# Nanobody substitutions against a bacterial inositol monophosphatase

Target, inositol monophosphatase from Pseudomonadota: MSTTGSQPSQSSEPTQLLHLVFGGELTSLEGITFRDLSKLDIVGIFPDYASAAMAWKAKAQQTVDSALTRYFIVHLHKLLQP

Starting nanobody, numbered sequentially along the chain: QVQLQESGGGLVQPGGSLRLSCAASGSIFSFDRVGWYRQVPGKERELVATIYSGGGTYFADSARGRFTISRGNAKNTVYLQMNNLKPEDTAVYYCWSLPDPESPEPTWGQGTQVTVSS

The predicted pose of the binder on its target:
């Protein structure tokens, strides 16, 4: 006897904890003022820290020759709370 | 709360060499980057050299070819090897880092004096 569908579908989908990864060339590594906002690199929004960190690391490694270029991880999920 | 402590500064003749050390309170492999700034009194700080967690390096034009940056076996130490020193290299040298991508705040050491006298 099949019990398919007798229990409500209770998804335990991972909680989305949105993380933004972005970066660009700063005017100084001592602050967060960008040289040219039109050239910001919006890498993406990720559903967890692990995927955000992976994307961040790839971008950081790709830009080591640009001394003033820096990438950040922003915890959007902490800012979008009710 | 990463802490950085420099050592190895001193007085040296032009053409001489010094090796600066920076000890961090944690593993530098977890940092975005670690590097060195220098400051001549009355002037703005100048980035000198940087080493990234993946091992890539950057040098300012004034340092390229004369300075090298490396990591120690202990994984919490960074060295700046300075060769063929010139009087214009006289400055306070600061170890400096961006410890993680989530915080904008850099971490600074207290500085070590390098004096190149003719």
């Amino acid at each position: 006897m099949s019990t398919t569908g007798s229990q409500p579908s209770q998804s335990s989908e991972p909680t989305q904890l949105l993380h933004l990864v972005f970066g660009g060339e700063l005017t100084s590594l001592e602050g967060i003022t960008f040289r040219d906002l039109s050239k910001l690199d919006i890498v993406g929004i990720f559903p967890d820290y692990a995927s955000a960190a992976m994307a961040w690391k790839a971008k950081a490694q790709q830009t080591v020759d640009s001394a003033l270029t820096r990438y950040f991880i922003v915890h959007l999920h902490k800012l979008l709370q009710p | 709360q990463v802490q950085l402590q420099e050592s190895g500064g001193g007085l040296v003749q032009p053409g001489g060499s010094l090796r600066l050390s920076c000890a961090a309170s944690g593993s530098i492999f977890s940092f975005d980057r670690v590097g060195w700034y220098r400051q001549v009194p009355g002037k703005e700080r100048e980035l000198v050299a940087t080493i990234y967690s993946g091992g890539g390096t950057y040098f300012a034009d004034s340092a390229r070819g004369r300075f090298t940056i490396s990591r120690g076996n202990a994984k919490n130490t960074v060295y700046l090897q300075m060769n063929n020193l010139k009087p214009e290299d006289t400055a306070v040298y600061y170890c400096w880092s961006l410890p993680d991508p989530e915080s904008p705040e850099p971490t600074w050491g207290q500085g070590t004096q390098v004096t190149v006298s003719s």

All structures and outcomes here come from computation, and none has been measured.

## Trial 1

D32→E in CDR1 is predicted to strengthen binding. The aspartate rests against target W56; the glutamate keeps that contact and also reaches target R70, forming a salt bridge. The extra methylene probably brings the negative charge within range of the arginine. This variant becomes the current lead.

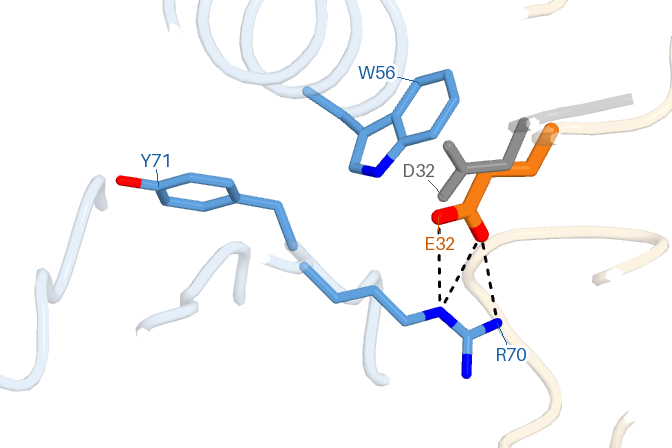
D32→E beside target W56, R70 and Y71, with the old side chain gray, the new one orange and target residues blue. Throughout, dashed lines are the polar contacts of just the one model drawn; the text follows the consensus of the predictions, so the two can differ.

## Trial 2

Y58→H + P106→H scores far below the current lead and is dropped. The histidines keep their predecessors' partners, position 58 in CDR2 against target A67 and position 106 in CDR3 against target E30. Elsewhere, binder P101 loses touch with target F72. A shifted CDR3 could explain this, but neither substitution can be singled out.

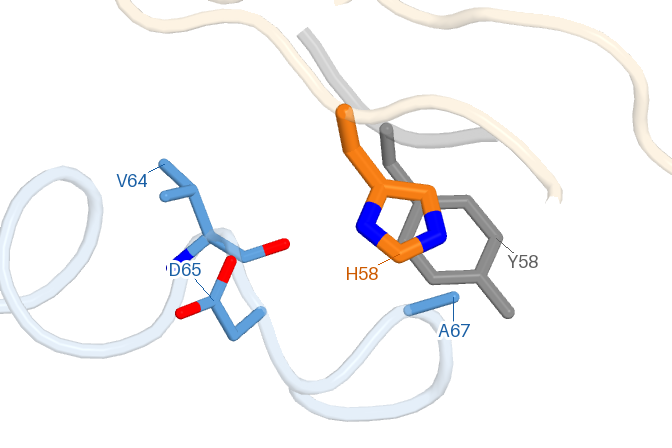
Y58→H with target V64, D65 and A67.

## Trial 3

With P101→I, computed binding falls steeply, so the proline stays. It nestles against target W56, F72 and I73 and makes a backbone-to-backbone hydrogen bond with I73. Isoleucine loses F72 and that bond, and neighboring binder E102 loses its hydrogen bond to target Y49. Hydrophobicity alone seems insufficient: the ring probably also shapes the loop.

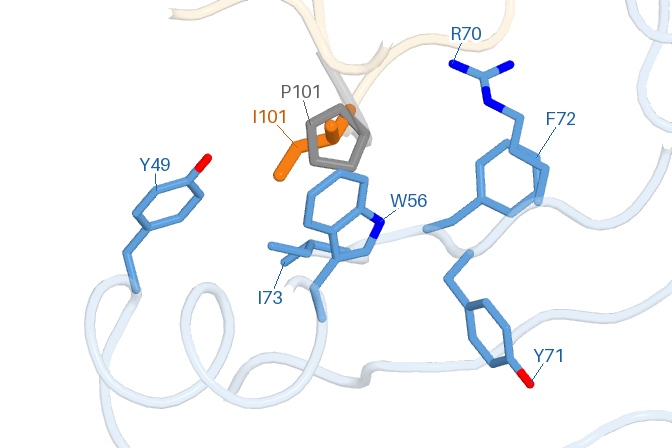
P101→I among target Y49, W56 and R70 through I73.

## Trial 4

P101→S + P106→V is a much poorer predicted binder and is discarded. Valine still meets target E30. Serine preserves the backbone bond to target I73 and the contact with W56, but gives up packing against F72 and I73, while binder E102 leaves target Y49. Keeping the backbone bond is apparently not enough.

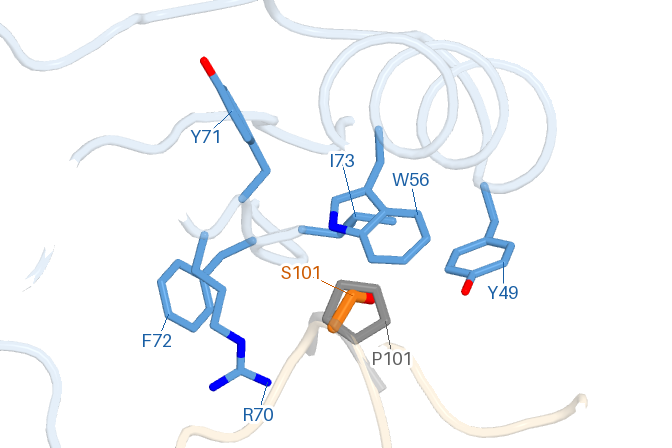
P101→S with target Y49, W56 and R70 through I73.

## Trial 5

R33→Y + W96→I + P101→I is expected to hurt badly and is set aside. The variant cannot be placed reliably on the target, so its contacts are unknown. It replaces the arginine that bonds to the backbone of target A67 and T69, the tryptophan against target L29, and a proline already predicted to matter.

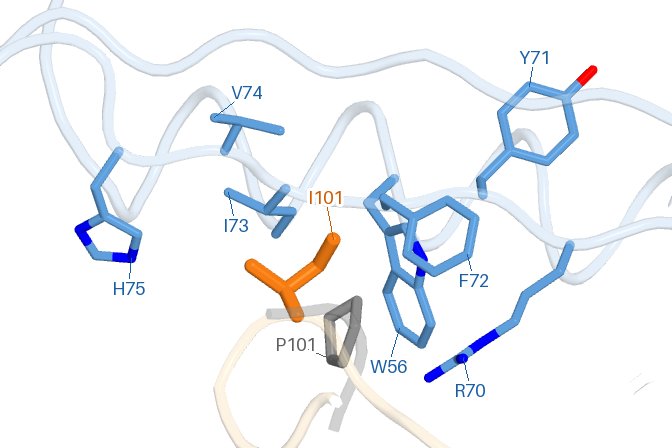
P101→I, laid onto the earlier design's pose, near target W56 and R70 through H75.

## Trial 6

D100→R + P104→I scores higher and takes over as the current lead. Both positions keep their backbone hydrogen bonds to target R70. Isoleucine extends the proline's contact with target I32 to G31, although binder E102 stops resting against target H75. The broader nonpolar contact may contribute; the contacts do not explain any effect of reversing the charge at 100.

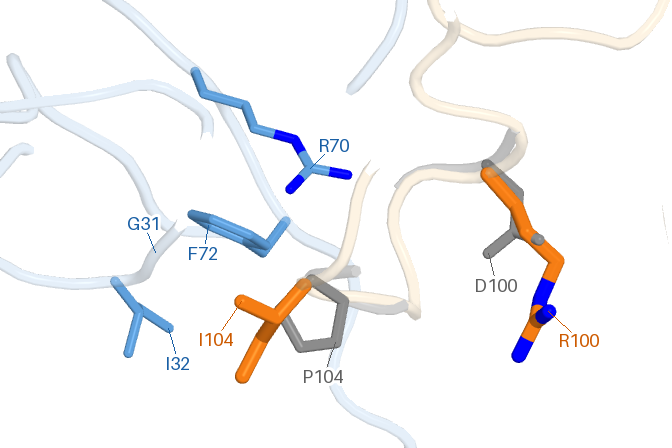
P104→I and D100→R with target G31, I32, R70 and F72.

## Trial 7

For P101→S + S103→K, computed binding goes down sharply, and the current lead stands. Lysine retains the backbone bond to target R70, but S101 only grazes target Y49 and I73. Binder L98 gains target L29, while binder E32 and R100 lose their bonds to R70. Both proline loss and added positive charge near R70 are plausible causes.

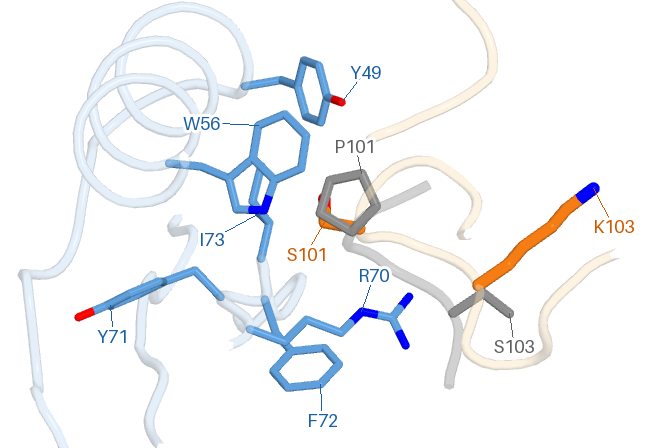
P101→S and S103→K near target Y49, W56 and R70 through I73.

## Trial 8

E102→L is predicted to weaken binding greatly and is not kept. Glutamate hydrogen-bonds to target Y49 and lies against Y49 and I73; leucine touches only target H75. The loop's backbone bond to target R70 moves from R100 to P99, and P101 loses its bond to target I73. The carboxylate may anchor the loop in a way leucine cannot.

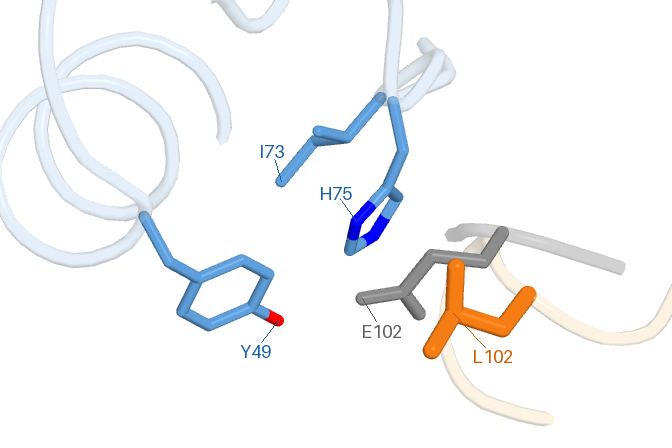
E102→L with target Y49, I73 and H75.

## Trial 9

Y52→H + G56→L + S103→Y is a better predicted binder and becomes the current lead. Histidine keeps target V64, and tyrosine keeps the backbone bond to target R70. Where glycine made no stable contact, leucine lies against target Q61 and V64. Binder L98 gains target L29, and P99 replaces R100 in bonding to R70. The new leucine surface is a plausible contributor, though it is not tested alone.

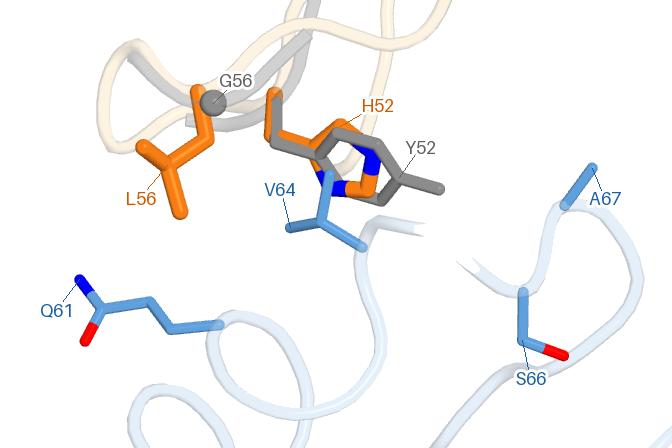
Y52→H and G56→L beside target Q61, V64, S66 and A67.

## Trial 10

P101→I, now in the updated sequence, scores far below the current lead and is dropped. Isoleucine merely brushes target Y49, giving up the proline's hold on W56, F72 and I73. Binder E32 and I104 also lose packing against target R70 and G31, respectively. The accumulated substitutions do not appear to make the proline dispensable.

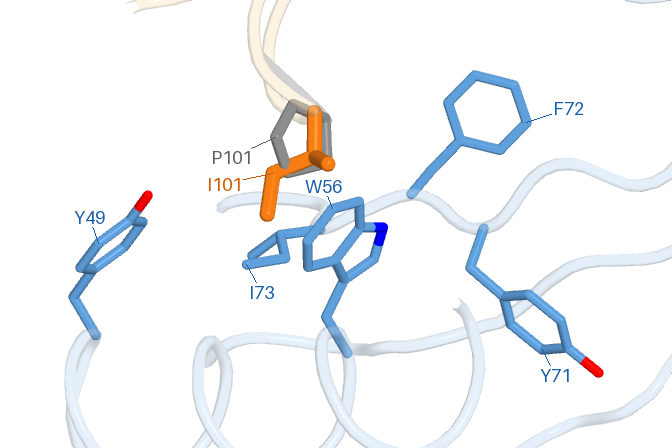
P101→I with target Y49, W56, Y71, F72 and I73.

## Trial 11

H52→L + L98→Q + P106→F sends computed binding far down and is discarded. L52 adds target Q61, and F106 trades target E30 for R70. Glutamine makes only glancing contacts where leucine sat against target L29 and R70. Binder E32 loses its salt bridge, and R33 its bond to target A67. Polarity at 98 or bulk at 106 may disturb the region around R70.

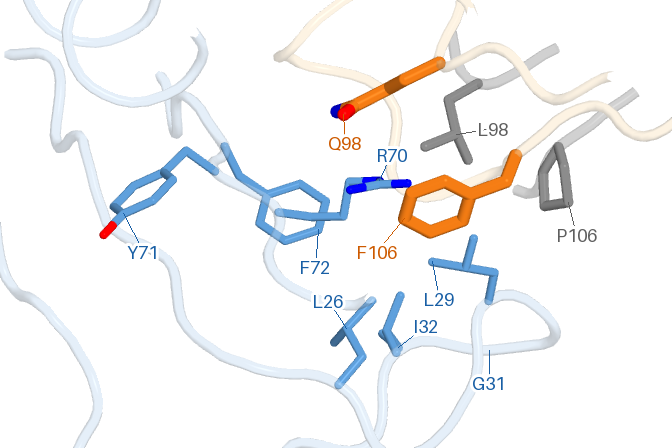
P106→F and L98→Q among target L26, L29, G31, I32 and R70 through F72.

## Trial 12

H52→A + Y58→I + W96→S is expected to hurt considerably, leaving the current lead in place. Alanine and serine no longer hold target V64 and L29, respectively. Isoleucine meets V64 instead of target D65 and A67, and binder L56 loses target Q61. Shrinking these aromatic side chains probably removes useful packing, though their individual effects are unresolved.

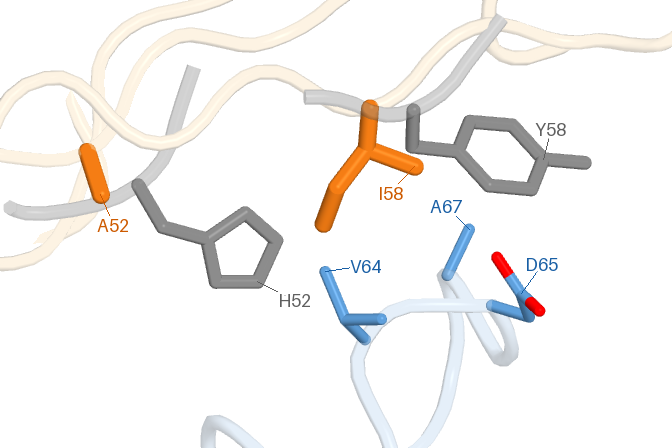
Y58→I and H52→A with target V64, D65 and A67.

## Trial 13

P101→L makes a far poorer predicted binder, and proline is retained. Leucine contacts target Y49 and I73 but loses W56, F72 and the backbone bond to I73. Binder E102 leaves Y49, and Y103 loses its bond to target R70. As with isoleucine, the disruption spreads along CDR3, consistent with a structural role for proline.

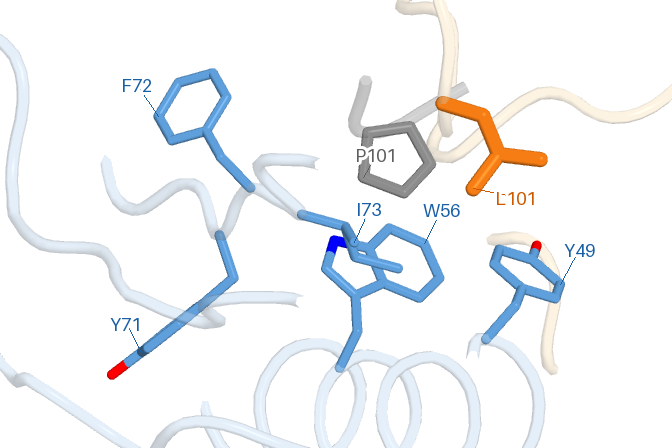
P101→L near target Y49, W56, Y71, F72 and I73.

## Trial 14

S53→L + T57→I leaves computed binding about level and is not adopted. Leucine turns a faint contact with target W56 into a fuller one, while position 57 still only skims target V64. Binder L98 loses target L29, and the bond to target R70 returns from P99 to R100. Gains and losses may simply cancel.

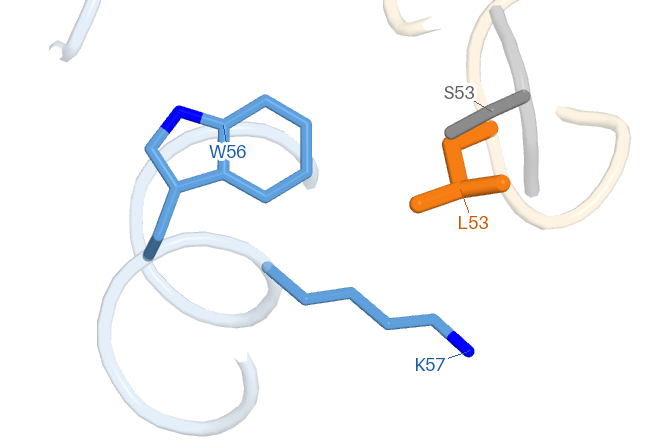
S53→L beside target W56 and K57.

## Trial 15

Y58→L scores about the same as the current lead, which keeps its tyrosine. Leucine holds target A67 but releases D65, and binder framework residue W108 gains a hydrogen bond to target E30. An aromatic ring therefore seems optional at 58, at least when leucine takes its place.

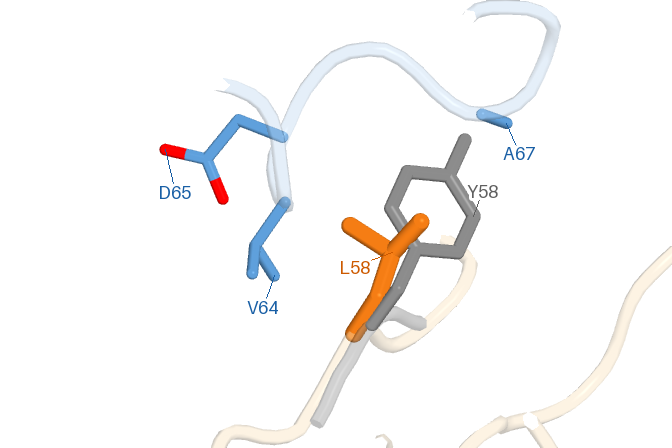
Y58→L with target V64, D65 and A67.

## Trial 16

R33→W + P101→V is predicted to weaken binding severely and is set aside. No trustworthy bound arrangement emerges, so new contacts cannot be described. The pair removes both the arginine that bonds to target A67 and T69 and the proline seated against target W56, F72 and I73. Either loss could be responsible.

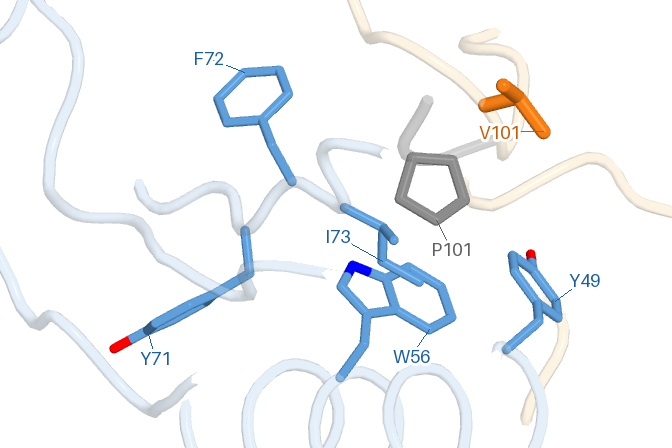
P101→V, laid onto the earlier design's pose, with target Y49, W56, Y71, F72 and I73.

## Trial 17

With R33→H alone, computed binding drops a long way, so arginine stays. Histidine touches target L29 but makes no hydrogen bonds to the backbone of A67 or T69. Binder L56, P99 and P106 also lose contacts. Arginine's reach and hydrogen-bond donors probably suit this stretch of target backbone better than a ring does.

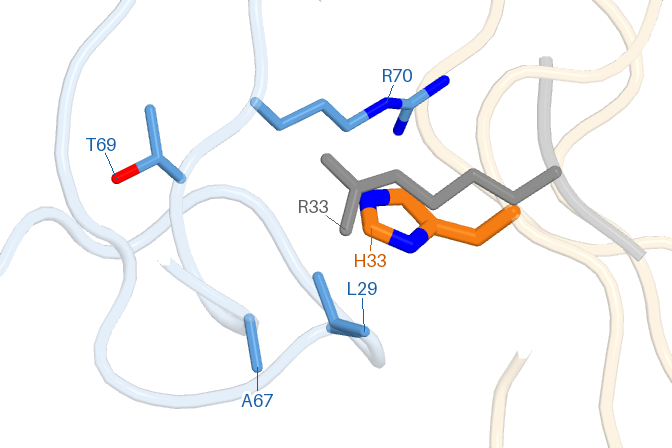
R33→H with target L29, A67, T69 and R70.

## Trial 18

S53→R + E102→D scores below the current lead and is dropped. Arginine settles against target W56. Aspartate hydrogen-bonds to target H75 and touches I73, but abandons Y49, and binder P101 loses target F72. The shorter acid may be unable to reach Y49 with the loop properly seated, although the arginine could share responsibility.

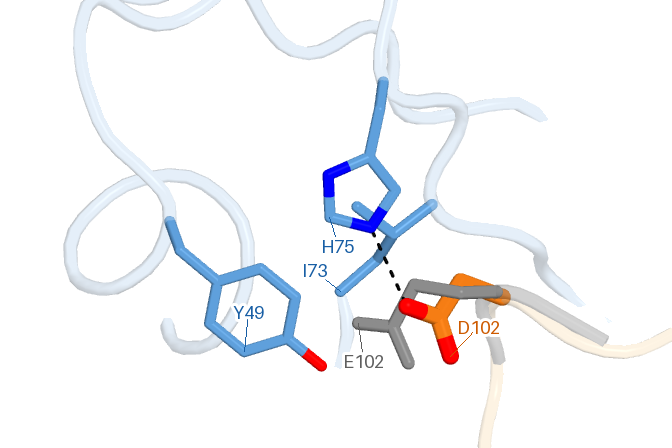
E102→D among target Y49, I73 and H75.

## Trial 19

E32→D + P101→N is expected to hurt greatly and is discarded. The prediction gives no dependable placement on the target. Position 32 reverts to the shorter acid, which lacked the salt bridge to target R70. Since the starting nanobody has a defined interface with that aspartate, losing the proline is the likelier main cause.

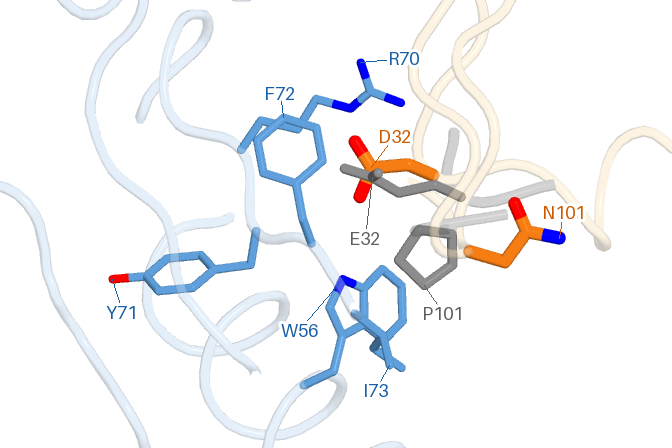
P101→N and E32→D with target W56 and R70 through I73.

## Final design

The best design comes from trial 9 and scores far above the start, with a confidently predicted interface. It carries D32→E + Y52→H + G56→L + D100→R + S103→Y + P104→I.

Final sequence: QVQLQESGGGLVQPGGSLRLSCAASGSIFSFERVGWYRQVPGKERELVATIHSGGLTYFADSARGRFTISRGNAKNTVYLQMNNLKPEDTAVYYCWSLPRPEYIEPTWGQGTQVTVSS

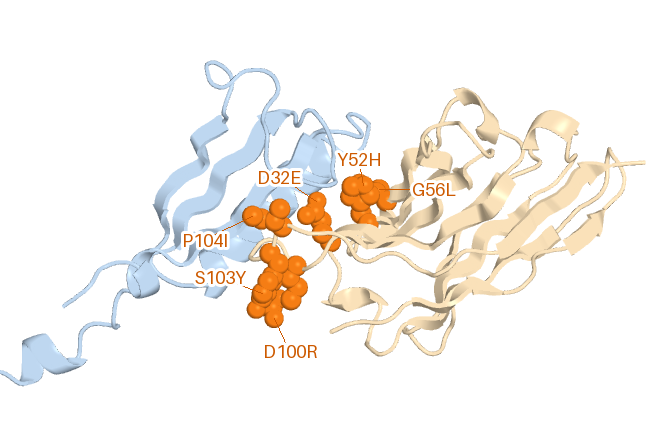
The final complex, with the target pale blue, the binder pale orange and side chains that differ from the start as orange spheres.

## What the predictions favor

At the center, the predictions favor proline at binder 101, against target W56, F72 and I73. Beside it they favor glutamate at 102, bonding to target Y49, and in CDR1 arginine at 33, bonding to the backbone of target A67 and T69. Target R70 is best met by glutamate at binder 32 and by the CDR3 backbone at 99, 103 and 104.

Around this core, the favored design places binder H52 and L56 against target V64, W96 and L98 against target L29, and I104 against target G31 and I32. These are mostly nonpolar contacts, supported only by combined substitutions. Binder 58 accepts tyrosine or leucine against target A67.

The predictions argue against replacing P101, even with another hydrophobic residue, and against rings at 33 or leucine at 102. Combinations that shorten E102, shrink H52 and W96, make 98 polar or replace P106 also score lower, though the individual causes remain uncertain.